Tuning a minibinder against an N4 Gp49/Sf6 Gp66 family protein

The starting design is a helical minibinder of 94 residues, modelled against an N4 Gp49/Sf6 Gp66 family protein from Hyphomicrobiales.

Target: MVDGTDLARAHASADETKLETELQAKGLTAPRLTPDLIDACIVSEAYHVFPGTTLTVCALTLRNGFIVTGTSAAASPENFDRSIGEQIARKNAREQIWAFEGYLLRERLSAAQAEARGQDDAVRVA

Starting binder: GKLTKPQEEFIEVGKKLAKLMAKESPELGKILAEQVKVLRKLLEKEYEKFNSKELSDENFKKVKKQIEEKKKSPEGLVEAIQIFQNFQQKILMS

Computed backbone of the complex, before any changes:
């Protein structure tokens, strides 16, 4: 697939790193999705402009096989630009990844908690 | 794992939306169809986890009605797909 988003370009900025450090200092340490993790989830993108409209849909395929979608629409046909419409639709699709990856993060936390309890049991037996 | 009747009906809604989307865009139709396959496999693998009240008869009927009303136009079709995906997320997040 053509990379409309180069995953290698998704870097955490120094400001984002500083925020993470501050959150940890305040005890806000629950695992969370980061911009780098979000962009790493995207394996392909596809677009469609509905004929006779200004409606653009973007579908981002995630590494787990799910997709997220986003849309854009210009208020009037004279303001429509395909490239801008695609950029907005993609941005809106990308925003949906937070909700989807939030589910996956909770699954990893639940599995880690179950593993820690099993590890405690193994220590007691041994 | 086997799907419950409400889960089978939800998957069928997704398949129908993928078919409608394929008329507009074969590429997006294929992408949506693959998502429905992934969802089915996940529901089968984790049946106990996802047989929640979110797929209760009342909630499913409301979502299905909204989807049927919206999918009659191109703008409505995209909205119907997003309704489907939002309900999917509620099931997976519950």
């Amino acid at each position: 697939m053509v990379d409309g988003t180069d995953l290698a370009r998704a870097h955490a900025s120094a400001d984002e790193t500083k925020l993470e450090t501050e959150l940890q200092a305040k005890g806000l340490t629950a695992p969370r999705l980061t911009p780098d993790l979000i962009d790493a989830c995207i394996v392909s993108e596809a677009y469609h402009v509905f004929p006779g409209t200004t409606l653009t849909v973007c579908a981002l395929t995630l590494r787990n096989g799910f997709i997220v979608t986003g849309t854009s629409a210009a208020a009037s046909p004279e303001n429509f630009d395909r490239s801008i419409g695609e950029q907005i639709a993609r941005k809106n699709a990308r925003e949906q990844i937070w909700a989807f990856e939030g589910y996956l993060l909770r699954e990893r936390l639940s599995a880690a908690q179950a593993e820690a309890r099993g590890q405690d049991d193994a220590v007691r037996v041994a | 794992g086997k799907l419950t009747k409400p889960q089978e009906e939800f998957i069928e809604v997704g398949k129908k939306l993928a078919k409608l989307m394929a008329k507009e865009s074969p590429e997006l139709g294929k992408i949506l169809a693959e998502q429905v396959k992934v969802l089915r496999k996940l529901l089968e693998k984790e049946y106990e986890k996802f047989n929640s009240k979110e797929l209760s008869d009342e909630n499913f009927k409301k979502v299905k009605k909204q989807i049927e009303e919206k999918k009659k136009s191109p703008e409505g079709l995209v909205e119907a797909i997003q309704i489907f995906q939002n309900f999917q997320q509620k099931i997976l997040m519950s």

The binder's first helix meets target His48 and Phe50. Its second and fourth helices lie across the target's strands, including Phe66 and Ile67, and the fourth reaches Phe100 and Tyr103 on a target helix. Nothing here is measured: every structure and outcome is a computed prediction. Mutations always refer to the binder, and each mutant is compared with the current lead, the best design so far.

1. Binder Leu28, in helix 2, rests against target Ala46, His48 and Val57. True or false: p.Leu28Asp strengthens binding. Result: false; predicted binding is far weaker, and no reliable pose emerges. Burying a charge in this largely nonpolar patch is probably costly.

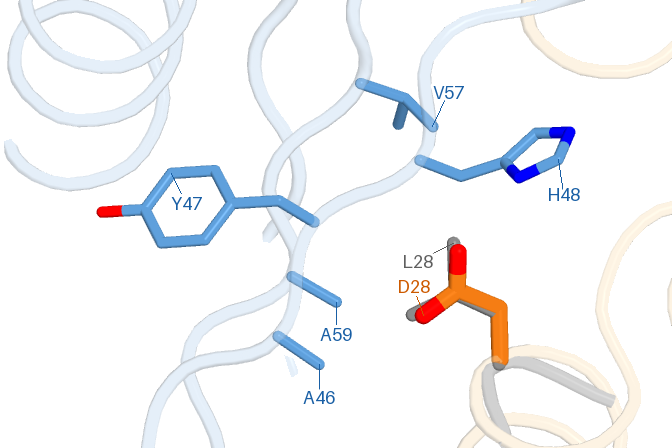
The p.Leu28Asp mutant laid onto the earlier pose near Ala46, His48 and Val57, with the old side chain gray, the new one orange and target residues blue. Only one of the repeated predictions is pictured each time, with dashes for its possible hydrogen bonds; the text counts only contacts that most of the models share.

2. Binder Phe50, in a loop, grazes target Tyr103, while Gln89 in helix 4 meets target Phe100. Do p.Phe50Lys and p.Gln89Met make the binder less sticky? Result: no, it is predicted to be stickier, and this becomes the current lead. Lys50 has no lasting contact, but Met89 touches both target Phe66 and Phe100. Flexible, nonpolar methionine plausibly suits those rings, though neither mutation is tested alone.

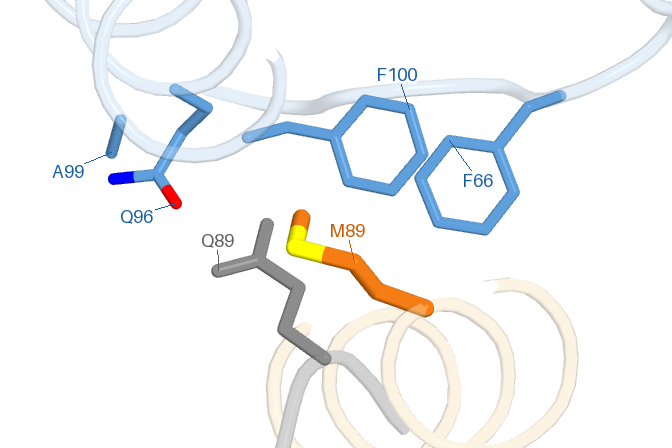
The p.Gln89Met site beside target Phe66 and Phe100.

3. Binder Gln82, in helix 4, skims target Thr69, Gly70 and Thr71, and Met89 touches two target phenylalanines. Do p.Gln82Ser and p.Met89Leu enhance binding? Result: no, they reduce predicted binding. Ser82 makes no stable contact, and Leu89 keeps target Phe100 but loses Phe66. Shorter reach at either position could be responsible.

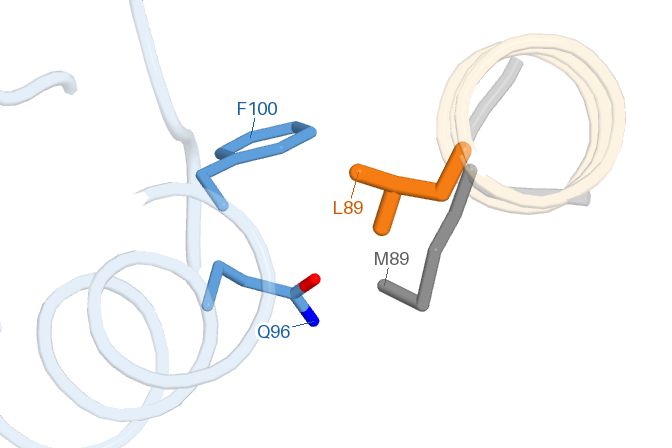
The p.Met89Leu site near target Gln96 and Phe100, with the old binder laid onto the new pose.

4. The binder's Lys50 has no regular partner on the target. Does binding survive p.Lys50Arg intact? Result: no, it weakens in the model. Arginine keeps the positive charge and finds no partner either, so the contacts leave this drop unexplained.

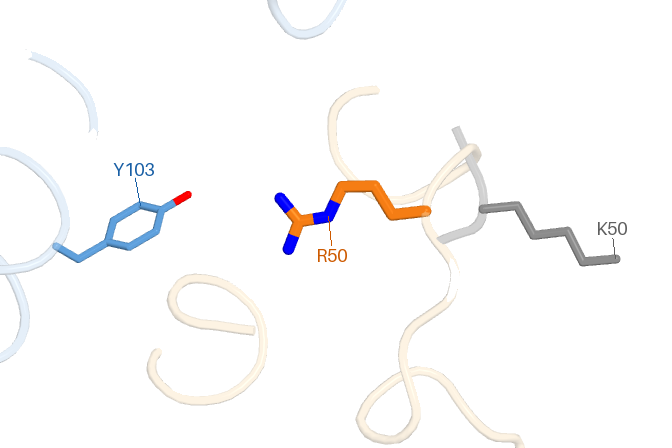
The p.Lys50Arg site near target Tyr103, with the old binder laid onto the new pose.

5. In the current lead, Leu28 contacts target Ala46 and His48. True or false: p.Leu28Met strengthens binding. Result: false; predicted binding is essentially unchanged, and leucine stays. Methionine keeps Ala46 and trades His48 for target Val57 and Ala59, apparently an even exchange of packing.

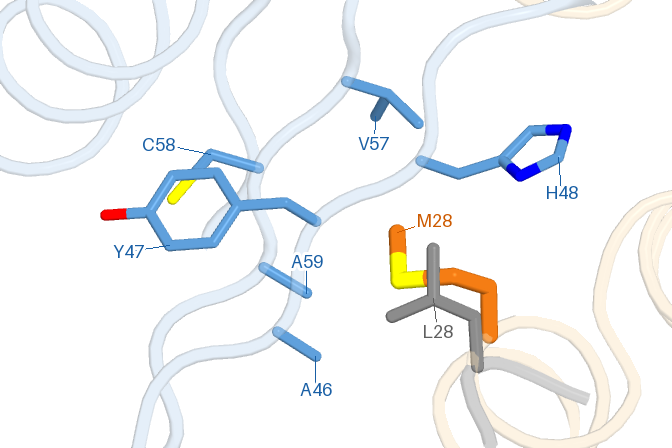
The p.Leu28Met site among target Ala46, His48, Val57 and Ala59.

6. In binder helix 4, Gln88 lies against target Phe66, and Met89 against Phe66 and Phe100. With p.Gln88Phe and p.Met89Trp, is the binder less sticky? Result: yes, less sticky by prediction. Both new rings keep the old partners and add none. They may be too bulky or rigid here, but the contacts do not show which is at fault.

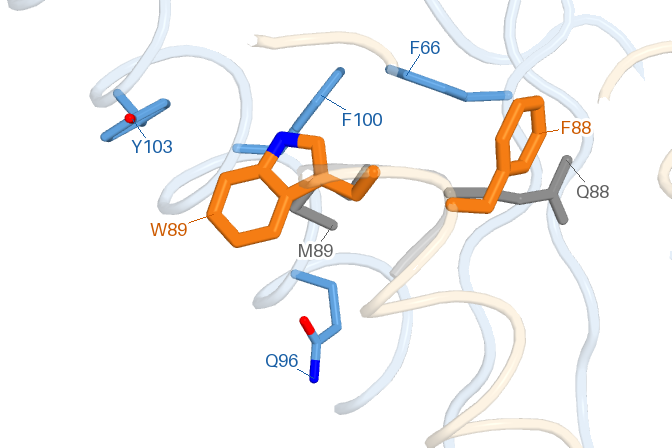
The p.Gln88Phe and p.Met89Trp sites beside target Phe66, Phe100 and Tyr103.

7. Early in binder helix 4, Pro74 sits against target Phe50 and Glu75 brushes Leu55. Do p.Pro74Arg and p.Glu75Asp enhance binding? Result: no, predicted binding falls sharply. Arg74 keeps target Phe50 and adds a hydrogen bond to the Pro51 backbone, while Asp75 only grazes Thr53. Binder Leu77 and Val78 lose target Phe50 and Thr71 respectively, suggesting that disturbed packing outweighs the new bond.

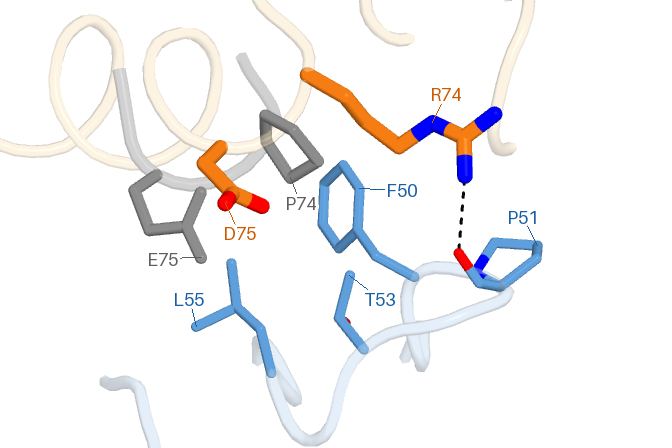
The p.Pro74Arg and p.Glu75Asp sites near target Phe50, Pro51, Thr53 and Leu55.

8. Binder Gln85, midway along helix 4, now makes only glancing contact with target Ile67. Does binding survive p.Gln85Trp intact? Result: no, it is predicted to weaken greatly. Tryptophan reaches target Val57 and Thr69, but binder Glu24 loses its hydrogen bond to target His48, and packing on target Ala46 and Phe50 suffers. The large ring probably shifts the binder out of place.

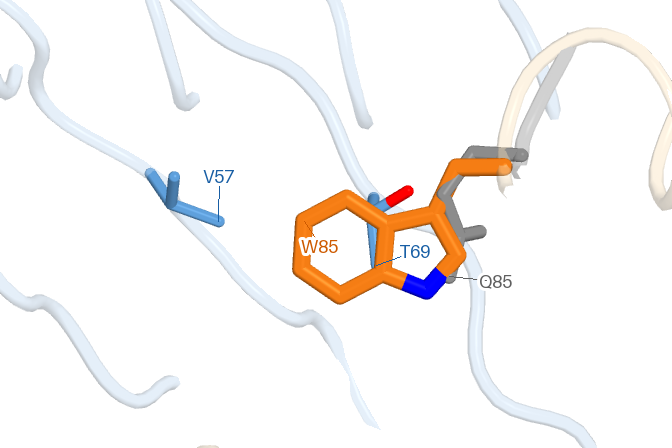
The p.Gln85Trp site near target Val57 and Thr69, with the old binder laid onto the new pose.

9. Binder Ser25, in the loop after helix 1, sits against target His48, and Gln82 lightly touches target Thr69 through Thr71. True or false: p.Ser25His with p.Gln82Leu strengthens binding. Result: false; computed binding is much weaker, with no dependable pose. Histidine may crowd the loop, or leucine may suit the polar threonines poorly.

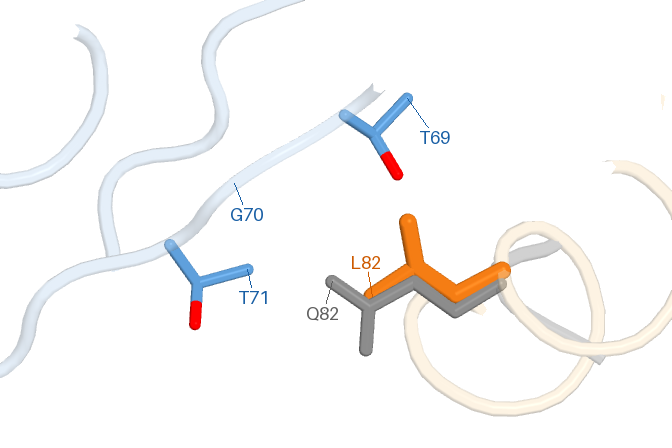
The p.Gln82Leu site near target Thr69, Gly70 and Thr71, with the mutant laid onto the earlier pose.

10. Binder Gln85 is still just brushing target Ile67. Does p.Gln85Val make the binder less sticky? Result: no, it becomes stickier in the model and takes over as the current lead. Valine nestles against Ile67, binder Gln35 gains target Phe66 and a hydrogen bond to the Gly65 backbone, and binder Gln82 settles onto Thr69. A compact nonpolar side chain seems to let the surfaces close where tryptophan does not.

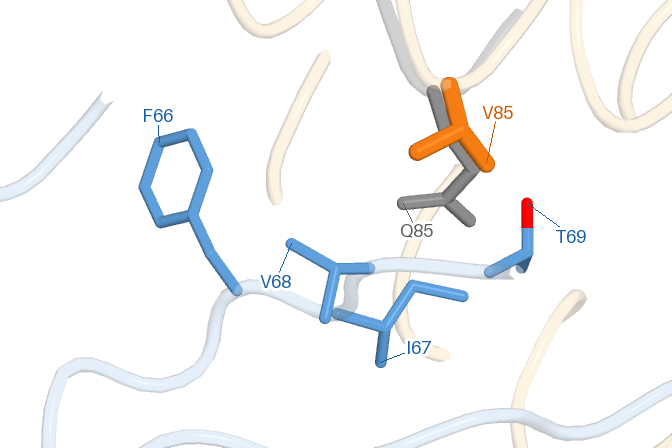
The p.Gln85Val site beside target Phe66, Ile67 and Thr69.

11. Binder Ser25 still meets target His48, and Gln82 now hydrogen-bonds to target Thr69. Do p.Ser25Ile and p.Gln82Met enhance binding? Result: no, predicted binding drops steeply and the pose is uncertain. Methionine cannot reproduce glutamine's hydrogen bonding, and isoleucine may overfill the loop position. Again, the two effects cannot be separated.

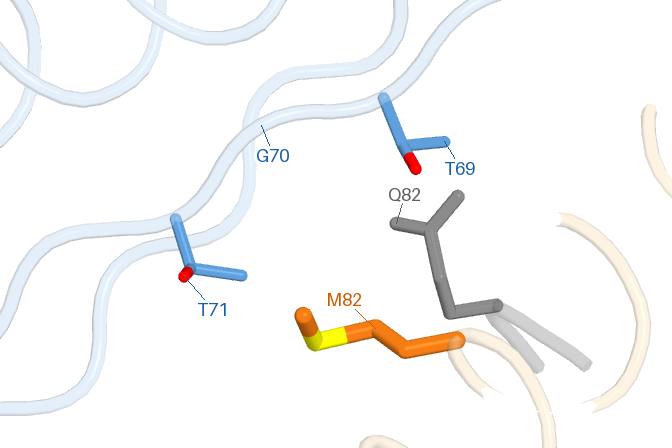
The p.Gln82Met site near target Thr69, Gly70 and Thr71.

12. Binder Leu28 continues to rest on target Ala46 and His48. Does binding survive p.Leu28Ile intact? Result: yes, it is predicted to stay about level, so the current lead stands. Isoleucine keeps Ala46 and swaps His48 for Tyr47, while binder Gln35 moves its backbone hydrogen bond from target Gly65 to Ile67. Nonpolar character seems to matter more here than exact shape.

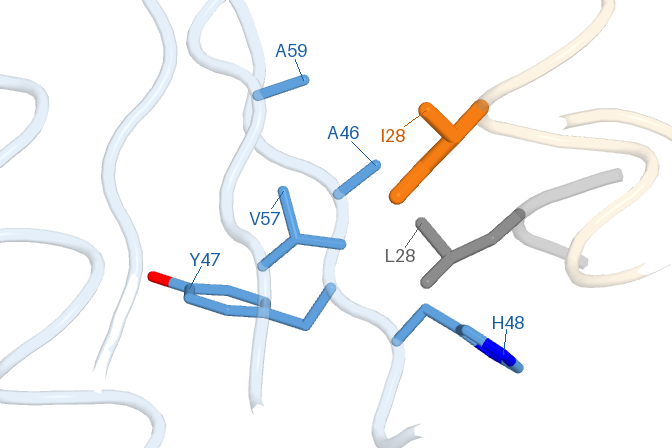
The p.Leu28Ile site among target Ala46, Tyr47 and His48.

13. Binder Val38, in helix 2, leans on target Phe66. True or false: p.Val38Ile strengthens binding. Result: true; predicted binding improves, giving a new current lead. Isoleucine keeps Phe66, and binder Gln35 adds a hydrogen bond to the target's Ile67 backbone, although binder Leu92 loses Phe100. The extra carbon may fill the space beside the ring more snugly.

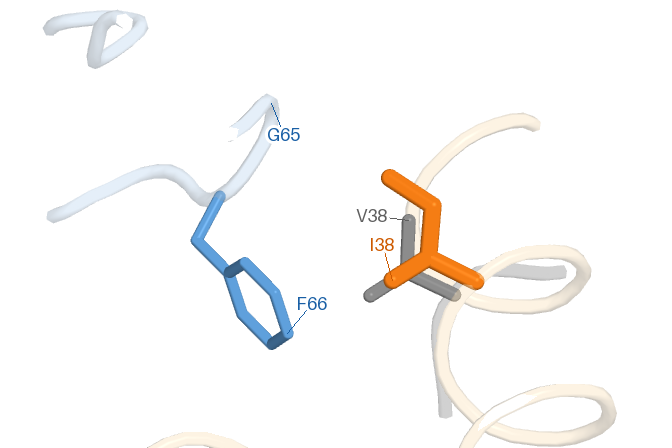
The p.Val38Ile site beside target Gly65 and Phe66.

14. Binder Lys50 still lacks a consistent target contact. In this newer background, does p.Lys50Arg make the binder less sticky? Result: no, it is modelled as about equally sticky, and lysine stays. Arginine again engages nothing steadily, and the contacts do not explain why the earlier drop is absent.

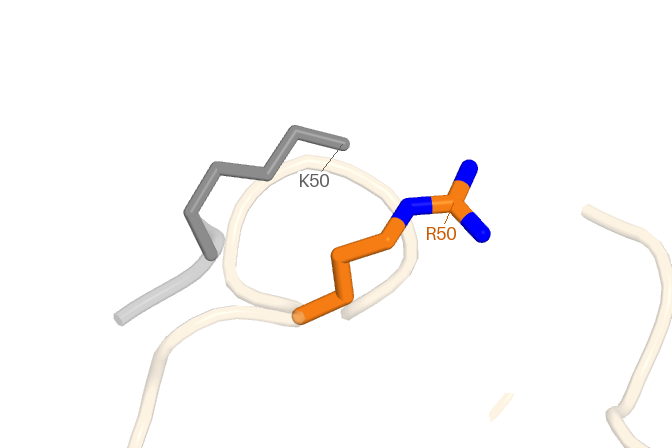
The p.Lys50Arg site, with no target residue close enough to be drawn.

15. With Ile38 in place, binder Leu28 retains target Ala46 and His48. Does p.Leu28Ile enhance binding now? Result: no, predicted binding is virtually unaltered, and leucine is kept. Isoleucine once more touches Ala46 and Tyr47, consistent with a site that accepts several similarly sized nonpolar residues.

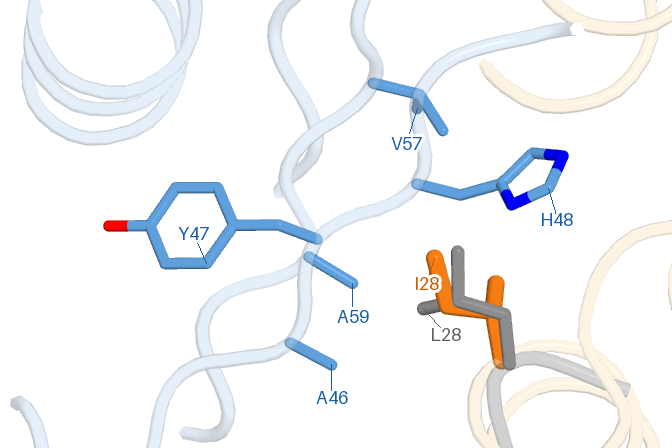
The p.Leu28Ile site near target Ala46, Tyr47, His48 and Val57.

16. At opposite ends of binder helix 4, Glu75 touches target Leu55 and Met93 touches Phe100 and Tyr103. Does binding survive p.Glu75Gln and p.Met93Ala intact? Result: yes, roughly intact by prediction, though the pair is not carried forward. Gln75 keeps Leu55, while Ala93 has no persistent contact. Neither the charge at 75 nor the long side chain at 93 appears essential, unless the changes offset each other.

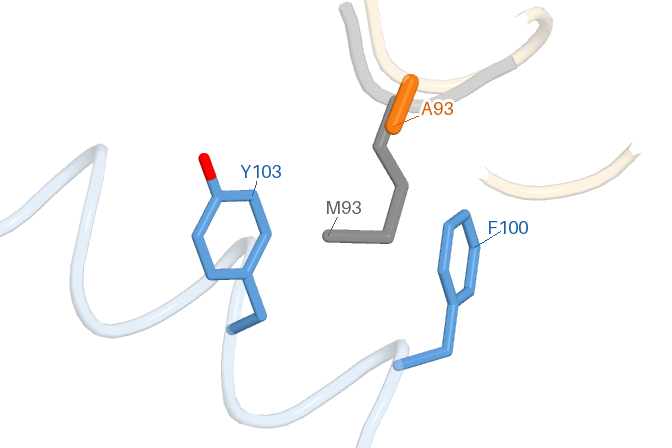
The p.Met93Ala site near target Phe100 and Tyr103.

The best design overall is mutant 13, carrying p.Val38Ile, p.Phe50Lys, p.Gln85Val and p.Gln89Met. It is predicted to bind far better than the start, with a confidently modelled interface.

Final binder: GKLTKPQEEFIEVGKKLAKLMAKESPELGKILAEQVKILRKLLEKEYEKKNSKELSDENFKKVKKQIEEKKKSPEGLVEAIQIFVNFQMKILMS

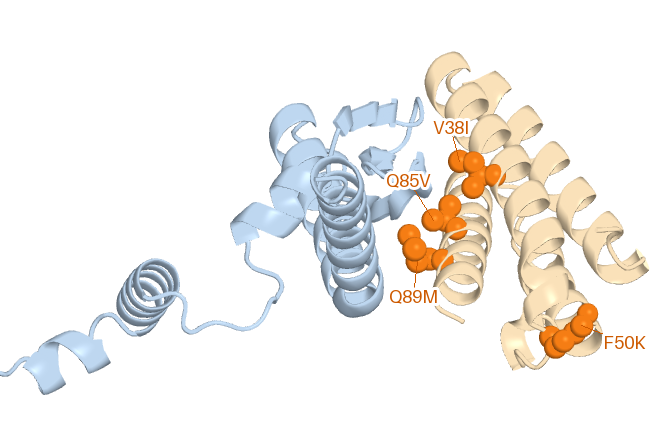
The final complex, with the target pale blue, the binder pale orange and side chains that differ from the start as orange spheres.

What does this target want? The predictions favor close nonpolar packing around its Phe66, Ile67 and Phe100: isoleucine at binder position 38, compact valine at 85 and methionine at 89, the last supported only by paired mutations. Binder Leu77 and Val78 help cover target Phe50, and position 28, beside target Ala46, accepts leucine, isoleucine or methionine. Polar binder residues complete the fit, with Glu24 hydrogen-bonding to target His48, Gln35 to the Gly65 and Ile67 backbone, and Gln82 to Thr69.

The predictions argue against aspartate at binder position 28, tryptophan at 85 and paired aromatics at 88 and 89. They also discourage replacing Ser25 and Gln82 together with larger or greasier residues, or combining Arg74 with Asp75. On this surface, modest side chains that preserve their neighbors' contacts fare better in the model than large ones that add contacts of their own.